User: I have a target, the DUF4351 domain-containing protein from Cylindrospermopsis raciborskii, possibly only one domain of it, and a nanobody to improve against it.
Target sequence: KNAIAFFSWIRDRFVKKAIAMVIRQLTRRLGELSEQRLGQIRQLSVPQLEALAESLLDFRQISDLEAWLK
Starting nanobody sequence: QVQLQESGGGLVQAGGSLRLSCTTSGLAFSFDALSWFRQAPGEEREFVGAIDRESGRTDYADSVKGRFTISRDNAKNTFYLQMNSLKTEDTAVYYCAALGPDDRSPFRLALYWGQGTQVTVSS

Predicted complex (target, then binder):
């Protein structure tokens, strides 16, 4: 009962930290991201975040991210 | 290579106490929680309790609340399960498990299991 909630809360905290690292990587590669883009990234599912983390290695400009998010 | 080793199991009379240890070994391992599970013969593995590494917050199964306590040795990567007021129903193999990064995805956590230690509570 409480175990499921306890582990879910820890998993959510972990994912939020991982999202923050992805955003840091994107900012380093592409510059400051708009609040719209940050909001989109924070709403991604784990499989989508996994795909983004692989794709961002090839991003060179902000339009690459914008295309990926469409 | 995460390695978890339980120790401290044994035979104890009902009403007695026992202290289990879980030691992580070797490599620096970052994990988010340390938990204890148990498995009696013919039963599925059951959650006993857990401690959040970051906050120190604990949670326990209803069947053990008030009797079992998880603690940590701040000087070492060793965690304890103090079991008081033991009952024959507590007889099981006890496992520690670390909840930490899954090596297949930076966005997922996995449980990493120890080998287990037998606790037998006689009436």
């Amino acid at each position: 009962k409480n175990a499921i909630a306890f582990f879910s809360w820890i998993r959510d905290r972990f994912v939020k930290k991982a999202i923050a690292m992805v955003i840091r990587q994107l900012t380093r590669r592409l510059g400051e991201l708009s609040e719209q883009r940050l909001g989109q990234i924070r709403q991604l599912s784990v499989p989508q975040l996994e795909a983004l983390a692989e794709s961002l290695l090839d991003f060179r400009q902000i339009s690459d991210l914008e295309a990926w998010l469409k | 290579q995460v390695q978890l080793q339980e120790s401290g199991g044994g035979l104890v009379q009902a009403g007695g106490s026992l202290r289990l240890s879980c030691t992580t070994s070797g490599l620096a391992f970052s994990f988010d929680a340390l938990s204890w599970f148990r498995q009696a013969p013919g039963e599925e593995r059951e959650f006993v309790g857990a401690i959040d590494r970051e906050s120190g917050r604990t949670d326990y199964a209803d069947s053990v609340k008030g009797r079992f306590t998880i603690s940590r040795d701040n000087a070492k990567n060793t965690f304890y399960l103090q079991m008081n007021s033991l009952k024959t129903e507590d007889t099981a193999v006890y496992y520690c498990a670390a909840l930490g990064p899954d090596d297949r995805s930076p966005f997922r956590l996995a449980l990493y299991w120890g080998q287990g230690t037998q606790v037998t509570v006689s009436s």
Where does the binder sit?

Reply: On a helical surface of the target. Its middle is greasy (F6, F7, I10, F14, A18, V22, L49, A53), with basic R11, R13 and K17 nearby and acidic E50 at one side. The nanobody's CDR2 covers F6 and R13, while CDR3 reaches from F7 to E50. Nanobody numbering here simply counts along the chain. The structures are modelled, and every verdict on binding is likewise computed, from how a structure prediction model scores the interface; nothing here is measured.

User: Claim: the D59S/L99I/F107Y mutant is a better binder than the parent sequence. Agree or disagree?

Reply: Disagree; it is predicted to bind worse, so the parent stays. Binder F107 sits among the target's A18, V22, L49, E50 and A53. Y107 keeps most of that but loses L49, and I99 no longer reaches I10. S59 still touches F6. The tyrosine's added hydroxyl probably suits this greasy pocket poorly, though the three substitutions can't be separated.

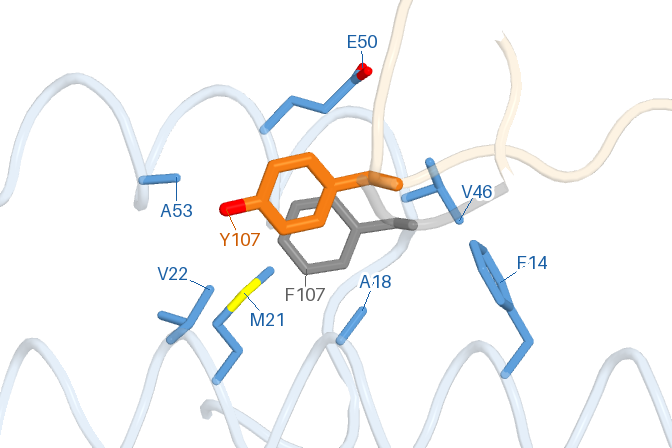
Close-up of F107Y, old side chain gray, new one orange and target residues blue, including A18, V22, E50 and A53. Throughout, dashed lines are the polar contacts of just the one model drawn; the text counts only contacts that most of the models share.

User: Kindly let me know what you would expect D52Y/D59S/L109V to do to the strength of binding, if anything.

Reply: Probably weaken it, and by a large margin in the prediction. The parent's D52 touches target I10 and forms a salt bridge with R13; D59 touches F6; L109 covers I10, R11 and F14. The mutant has no reliably placed interface, so its new contacts can't be read. Tyrosine lacks the negative charge that pairs with R13, which likely contributes. The parent is unchanged.

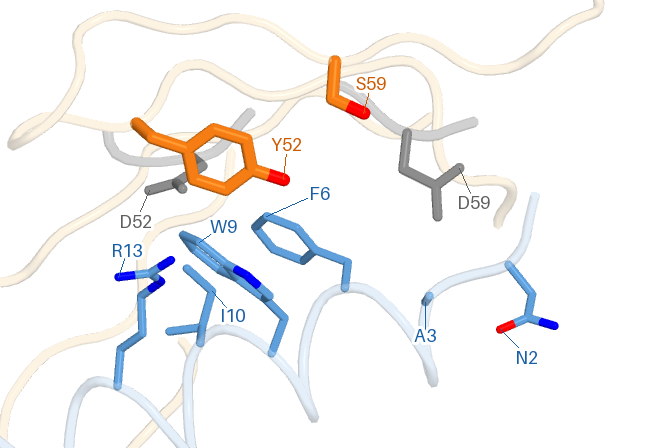
Close-up of D52Y and D59S, with target residues F6, I10 and R13 among those drawn.

User: How would L99D/F107N/R108Y change the interaction with the target?

Reply: It would weaken it severely, by prediction, and the parent is kept. L99 normally rests against target F7 and I10, F107 fills the A18/V22/L49 pocket, and R108 touches V46 and pairs with E50. The model can't place this mutant with confidence. Two greasy side chains become polar and an arginine loses its charge, a plausible joint cause.

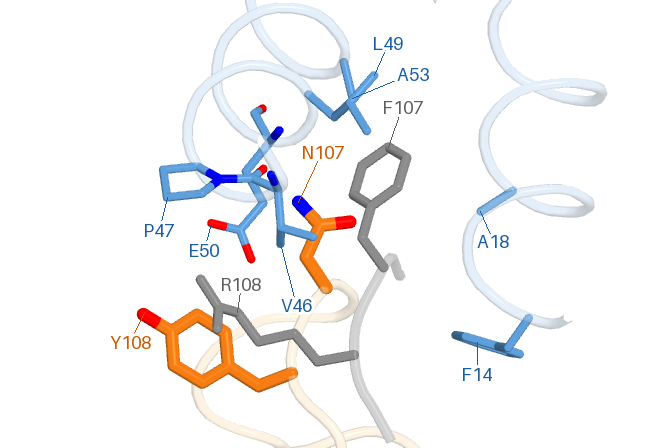
Close-up of F107N and R108Y, laid onto the earlier design's pose, with target residues A18, V46, L49 and E50 among those drawn.

User: Is the A50V/F107V/L109M mutant a stronger binder?

Reply: No, it's predicted to be a much weaker one, and the parent stands. V50 keeps the contacts with target F6 and F7. V107, however, loses V22 and A53, and M109 loses I10 while holding R11 and F14. Valine is smaller than phenylalanine and probably underfills the pocket, but M109 may share the blame.

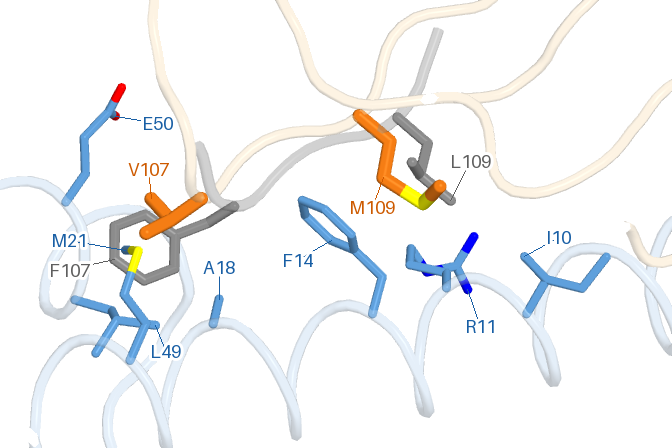
Close-up of F107V and L109M, with target residues I10, F14, A18 and L49 among those drawn.

User: If we introduced F29S, should we expect the binder to improve?

Reply: No, expect no meaningful change in predicted binding; the parent is retained. Neither F29 nor S29, in CDR1, steadily touches the target. The binder's A50 does lose its contact with target F7, but that evidently counts for little here. Away from the interface, even a large change in side chain can be neutral.

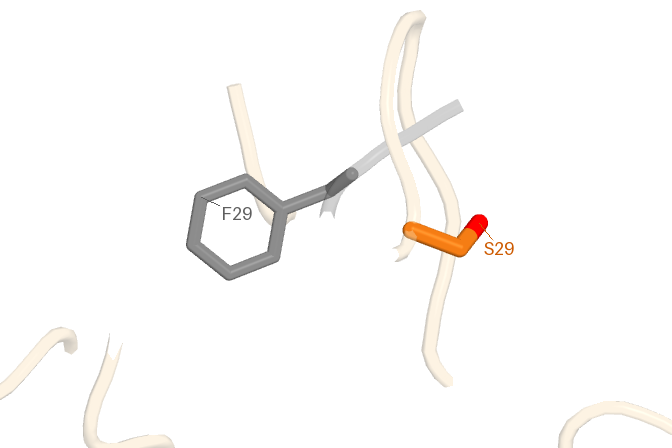
Close-up of F29S, with no target residue near enough to be drawn.

User: Claim: the L111M mutant is a better binder than the parent sequence. Agree or disagree?

Reply: Disagree; it's predicted to be about equal, so the substitution isn't carried forward. L111, late in CDR3, has no steady target contact, whereas M111 reaches F7. Both side chains are nonpolar, and the longer methionine seems to gain a touch without a clear benefit by itself.

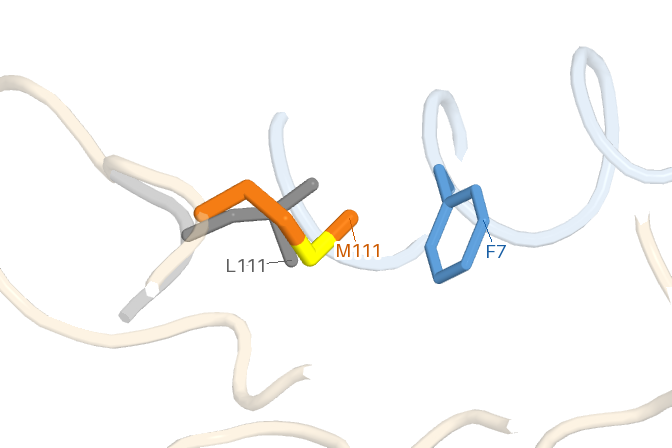
Close-up of L111M beside target residue F7.

User: Kindly let me know what you would expect S105D to do to the strength of binding, if anything.

Reply: Probably weaken it, with a large predicted loss; the parent remains. S105 hydrogen-bonds to the target's E50. D105 instead places a second negative charge near that glutamate, and the neighbouring R108 loses both its salt bridge with E50 and its contact with V46. Repulsion between like charges is the likely reason, and this is a single substitution, so the effect belongs to it.

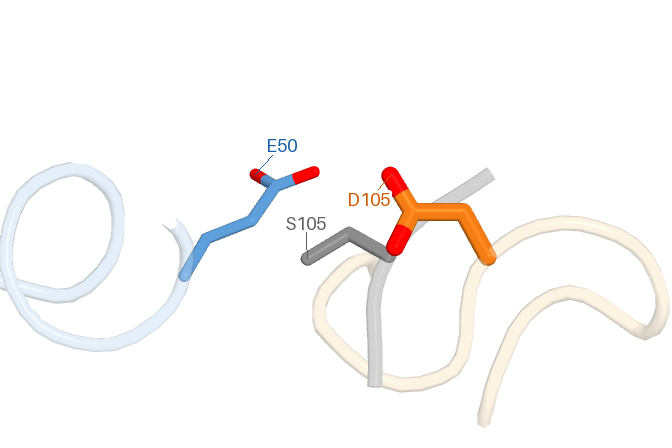
Close-up of S105D beside target residue E50.

User: How would F31I/D32N/R57Q change the interaction with the target?

Reply: It would strengthen it, according to the prediction, so all three enter the parent sequence. Yet the contacts don't explain why: position 31 touches nothing steadily before or after, N32 keeps D32's contact with target I10, and Q57 has only a slight hold on F6 where R57 had a firmer one. No single substitution can be credited.

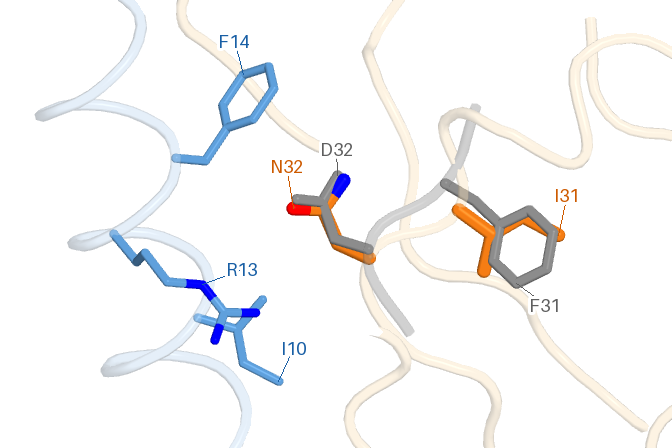
Close-up of F31I and D32N, with target residues I10, R13 and F14.

User: Is the Q57R/G100A/L111M mutant a stronger binder? It puts the original arginine back at 57.

Reply: Yes, it's predicted to be stronger, and the parent now carries R57, A100 and M111 alongside I31 and N32. R57 still only grazes target F6, and A100 has no steady contact. M111 reaches F7, and the binder's F47 now meets F7 too, while L99 trades F7 for R11. The extra cover over F7 may help, but the gain belongs to the set.

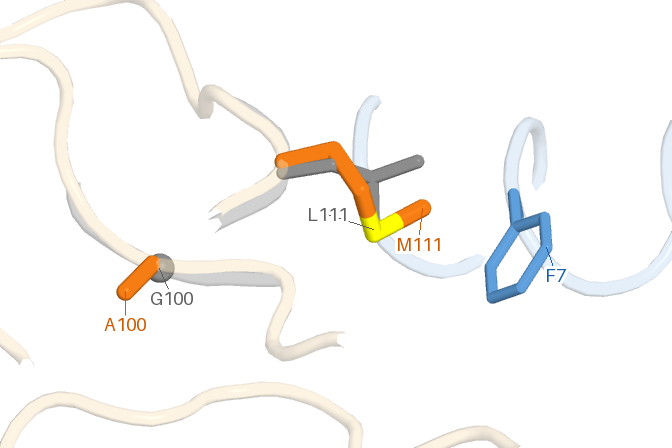
Close-up of L111M and G100A near target residue F7.

User: If we introduced N32F, should we expect the binder to improve?

Reply: No, expect a steep predicted decline; the parent keeps N32. The asparagine lies lightly against target I10, R13 and F14. F32 contacts I10 and F14 more firmly, but the binder's L109 loses I10. The bulky ring probably crowds a place already served by L109, so more greasy contact at one position doesn't mean a better interface.

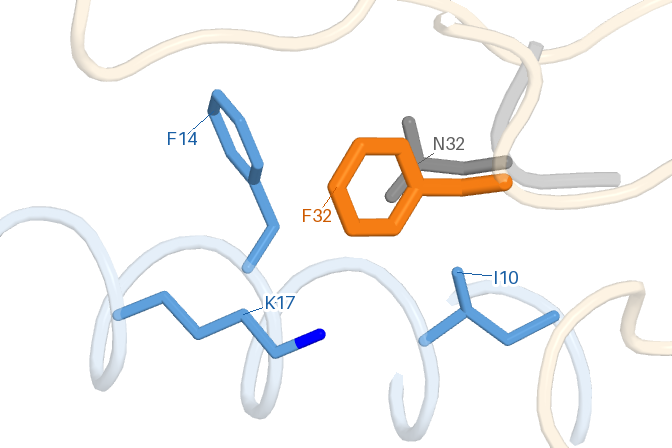
Close-up of N32F, with target residues I10, F14 and K17.

User: Claim: the D52E/L99I/L109V mutant is a better binder than the parent sequence. Agree or disagree?

Reply: Disagree; it's predicted to bind far worse, and the parent holds. E52 keeps the salt bridge with target R13, so a lost charge isn't the explanation. I99 gains F6 and F7, but V109 loses I10 and its backbone hydrogen bond to R11, and the binder's S35, F47 and A50 all lose F7. The shorter valine may fit less well, though the three changes remain tangled.

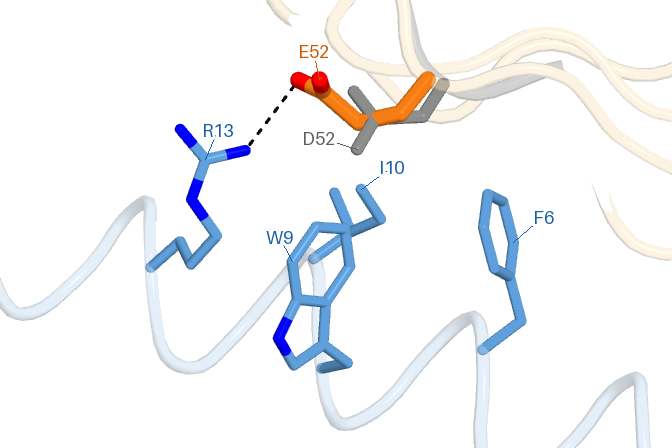
Close-up of D52E, with target residues F6, W9, I10 and R13.

User: Kindly let me know what you would expect N32S/L99G/P106R to do to the strength of binding, if anything.

Reply: Probably weaken it, again by a wide predicted margin, leaving the parent as it was. L99 touches target I10 and R11, while N32 and P106 make only light contacts, P106 with F14 and A18. The model gives no dependable placement for the mutant. Glycine has no side chain to replace leucine's greasy contact, a likely part of the loss.

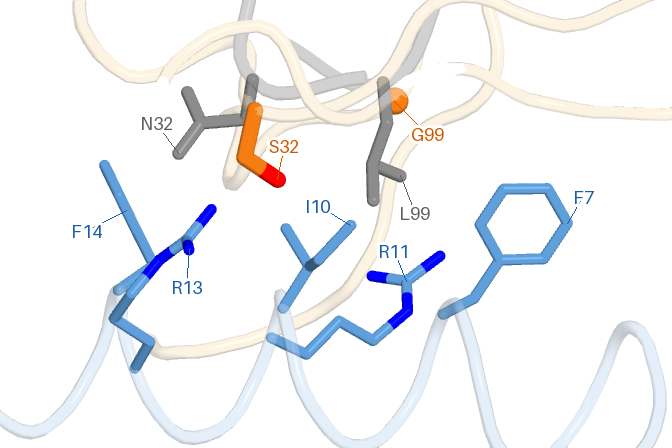
Close-up of N32S and L99G, laid onto the earlier design's pose, with target residues I10, R11 and F14 among those drawn.

User: How would D103P change the interaction with the target?

Reply: It would strengthen it, by prediction, and P103 joins the parent sequence. Neither D103 nor P103 steadily touches the target, and no other contact changes, so the contacts offer no explanation. Proline is more rigid than aspartate and might steady CDR3, but that is only a possibility. As a lone substitution, it does own the predicted gain.

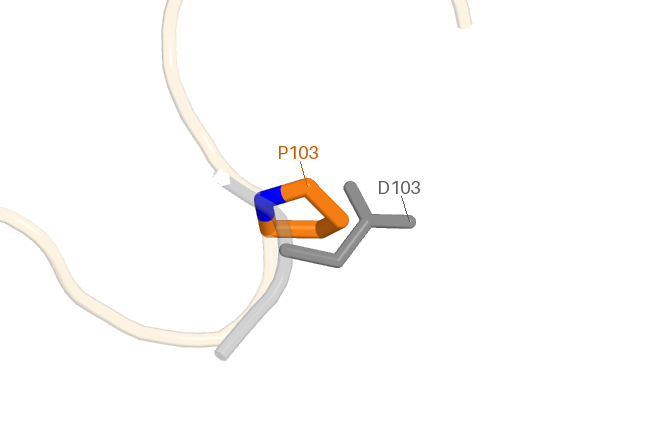
Close-up of D103P, with no target residue near enough to be drawn.

User: Is the N32D/P103S/M111L mutant a stronger binder? D32 and L111 are the original residues.

Reply: No, it's predicted to be a far weaker binder, so the parent keeps N32, P103 and M111. D32 touches the same target residues as N32, and L111 still meets F7. Elsewhere the binder's F47 and A50 lose F7, and L99 loses R11. Those losses hardly account for so large a drop, and the substitutions can't be told apart.

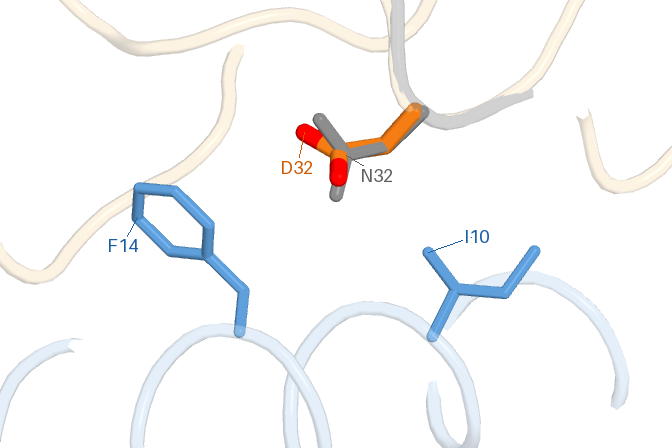
Close-up of N32D, with target residues I10 and F14.

User: If we introduced E54N/L99S/R108K, should we expect the binder to improve?

Reply: No, expect a sharp predicted decline; the parent is unchanged. E54 pairs with the target's R13 and K17, L99 covers I10 and R11, and R108 pairs with E50. The mutant's interface isn't placed reliably. N54 gives up a negative charge facing two basic residues, a probable contributor. K108 keeps its positive charge, so its own share is unclear.

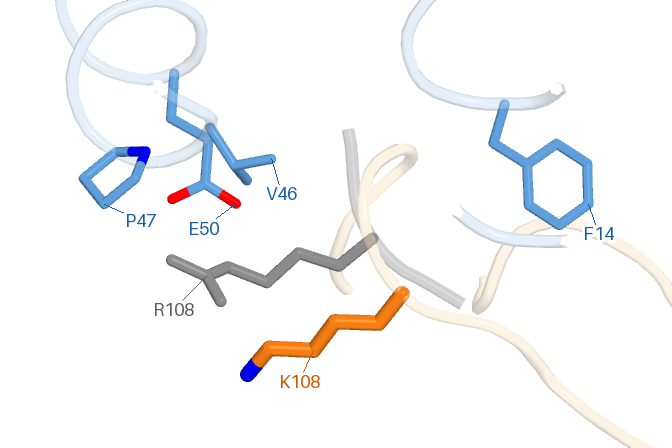
Close-up of R108K, with target residues V46, P47 and E50 among those drawn.

User: Claim: the P106L/F107S/L109F mutant is a better binder than the parent sequence. Agree or disagree?

Reply: Disagree; the prediction is much worse binding, and the parent stays. F107 fills the pocket around target A18, V22, L49 and A53, and L109 covers I10, R11 and F14. The model finds no trustworthy pose for the mutant. Small, polar S107 probably leaves that pocket empty, though L106 and F109 could also contribute.

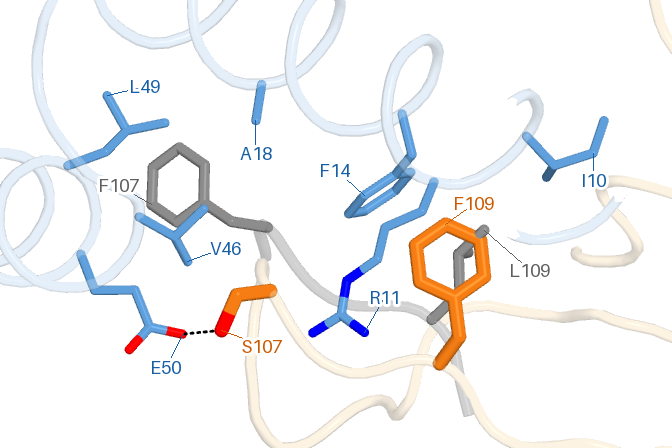
Close-up of F107S and L109F, with target residues I10, F14, A18 and L49 among those drawn.

User: Kindly let me know what you would expect I51M/E54T/L109I to do to the strength of binding, if anything.

Reply: Probably weaken it; the predicted loss is clear, and the parent is kept. T54 only brushes target R13 and K17 and loses both salt bridges. I109 keeps its backbone hydrogen bond to R11 but loses I10, while M51 touches F6 as lightly as I51 did. Losing the negative charge at 54 is the likeliest reason, but not an isolated one.

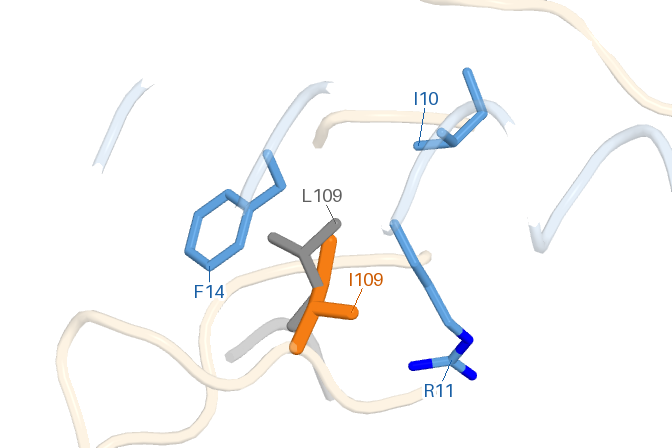
Close-up of L109I, with target residues I10, R11 and F14.

User: Which design is best overall, then?

Reply: The current parent sequence, which differs from the start by F31I, D32N, G100A, D103P and L111M. It is predicted to bind far more strongly than the starting nanobody.
Final nanobody sequence: QVQLQESGGGLVQAGGSLRLSCTTSGLAFSINALSWFRQAPGEEREFVGAIDRESGRTDYADSVKGRFTISRDNAKNTFYLQMNSLKTEDTAVYYCAALAPDPRSPFRLAMYWGQGTQVTVSS

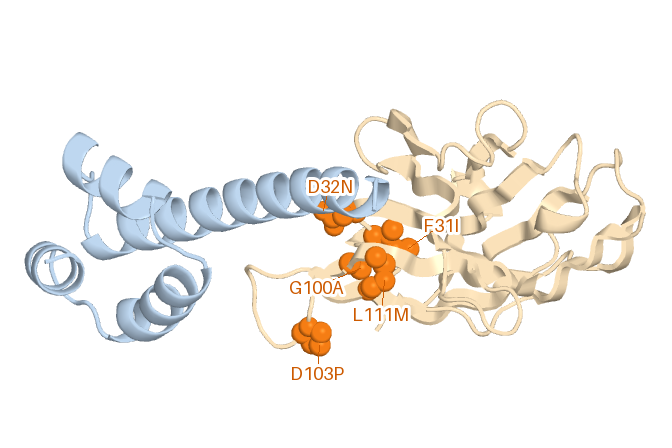
The whole final complex, target pale blue and binder pale orange, with side chains that differ from the start as orange spheres.

User: What does this target want from a binder?

Reply: The predictions favor greasy CDR3 side chains over the helical surface: F107 in the A18/V22/L49/A53 pocket, L109 over I10 and F14, and L99 beside I10. Every replacement tried at these three accompanies a predicted loss, but always in combination, so each position's share is uncertain. At F107, polar or smaller side chains look best avoided.

Charge should complement the target's. Acids at 52 and 54 face R13, with E54 also near K17; R108 faces E50. Changes there also came in groups, and D52E fared badly in its group despite keeping its salt bridge, so charge alone may not be enough. The clearest warning is S105D: keep negative charge away from E50.

At 32, small, polar asparagine is favored over bulky phenylalanine. M111 is neutral alone, though it sits in the best design. Finally, P103 helps in the prediction without touching the target, so positions outside the contact surface deserve testing too.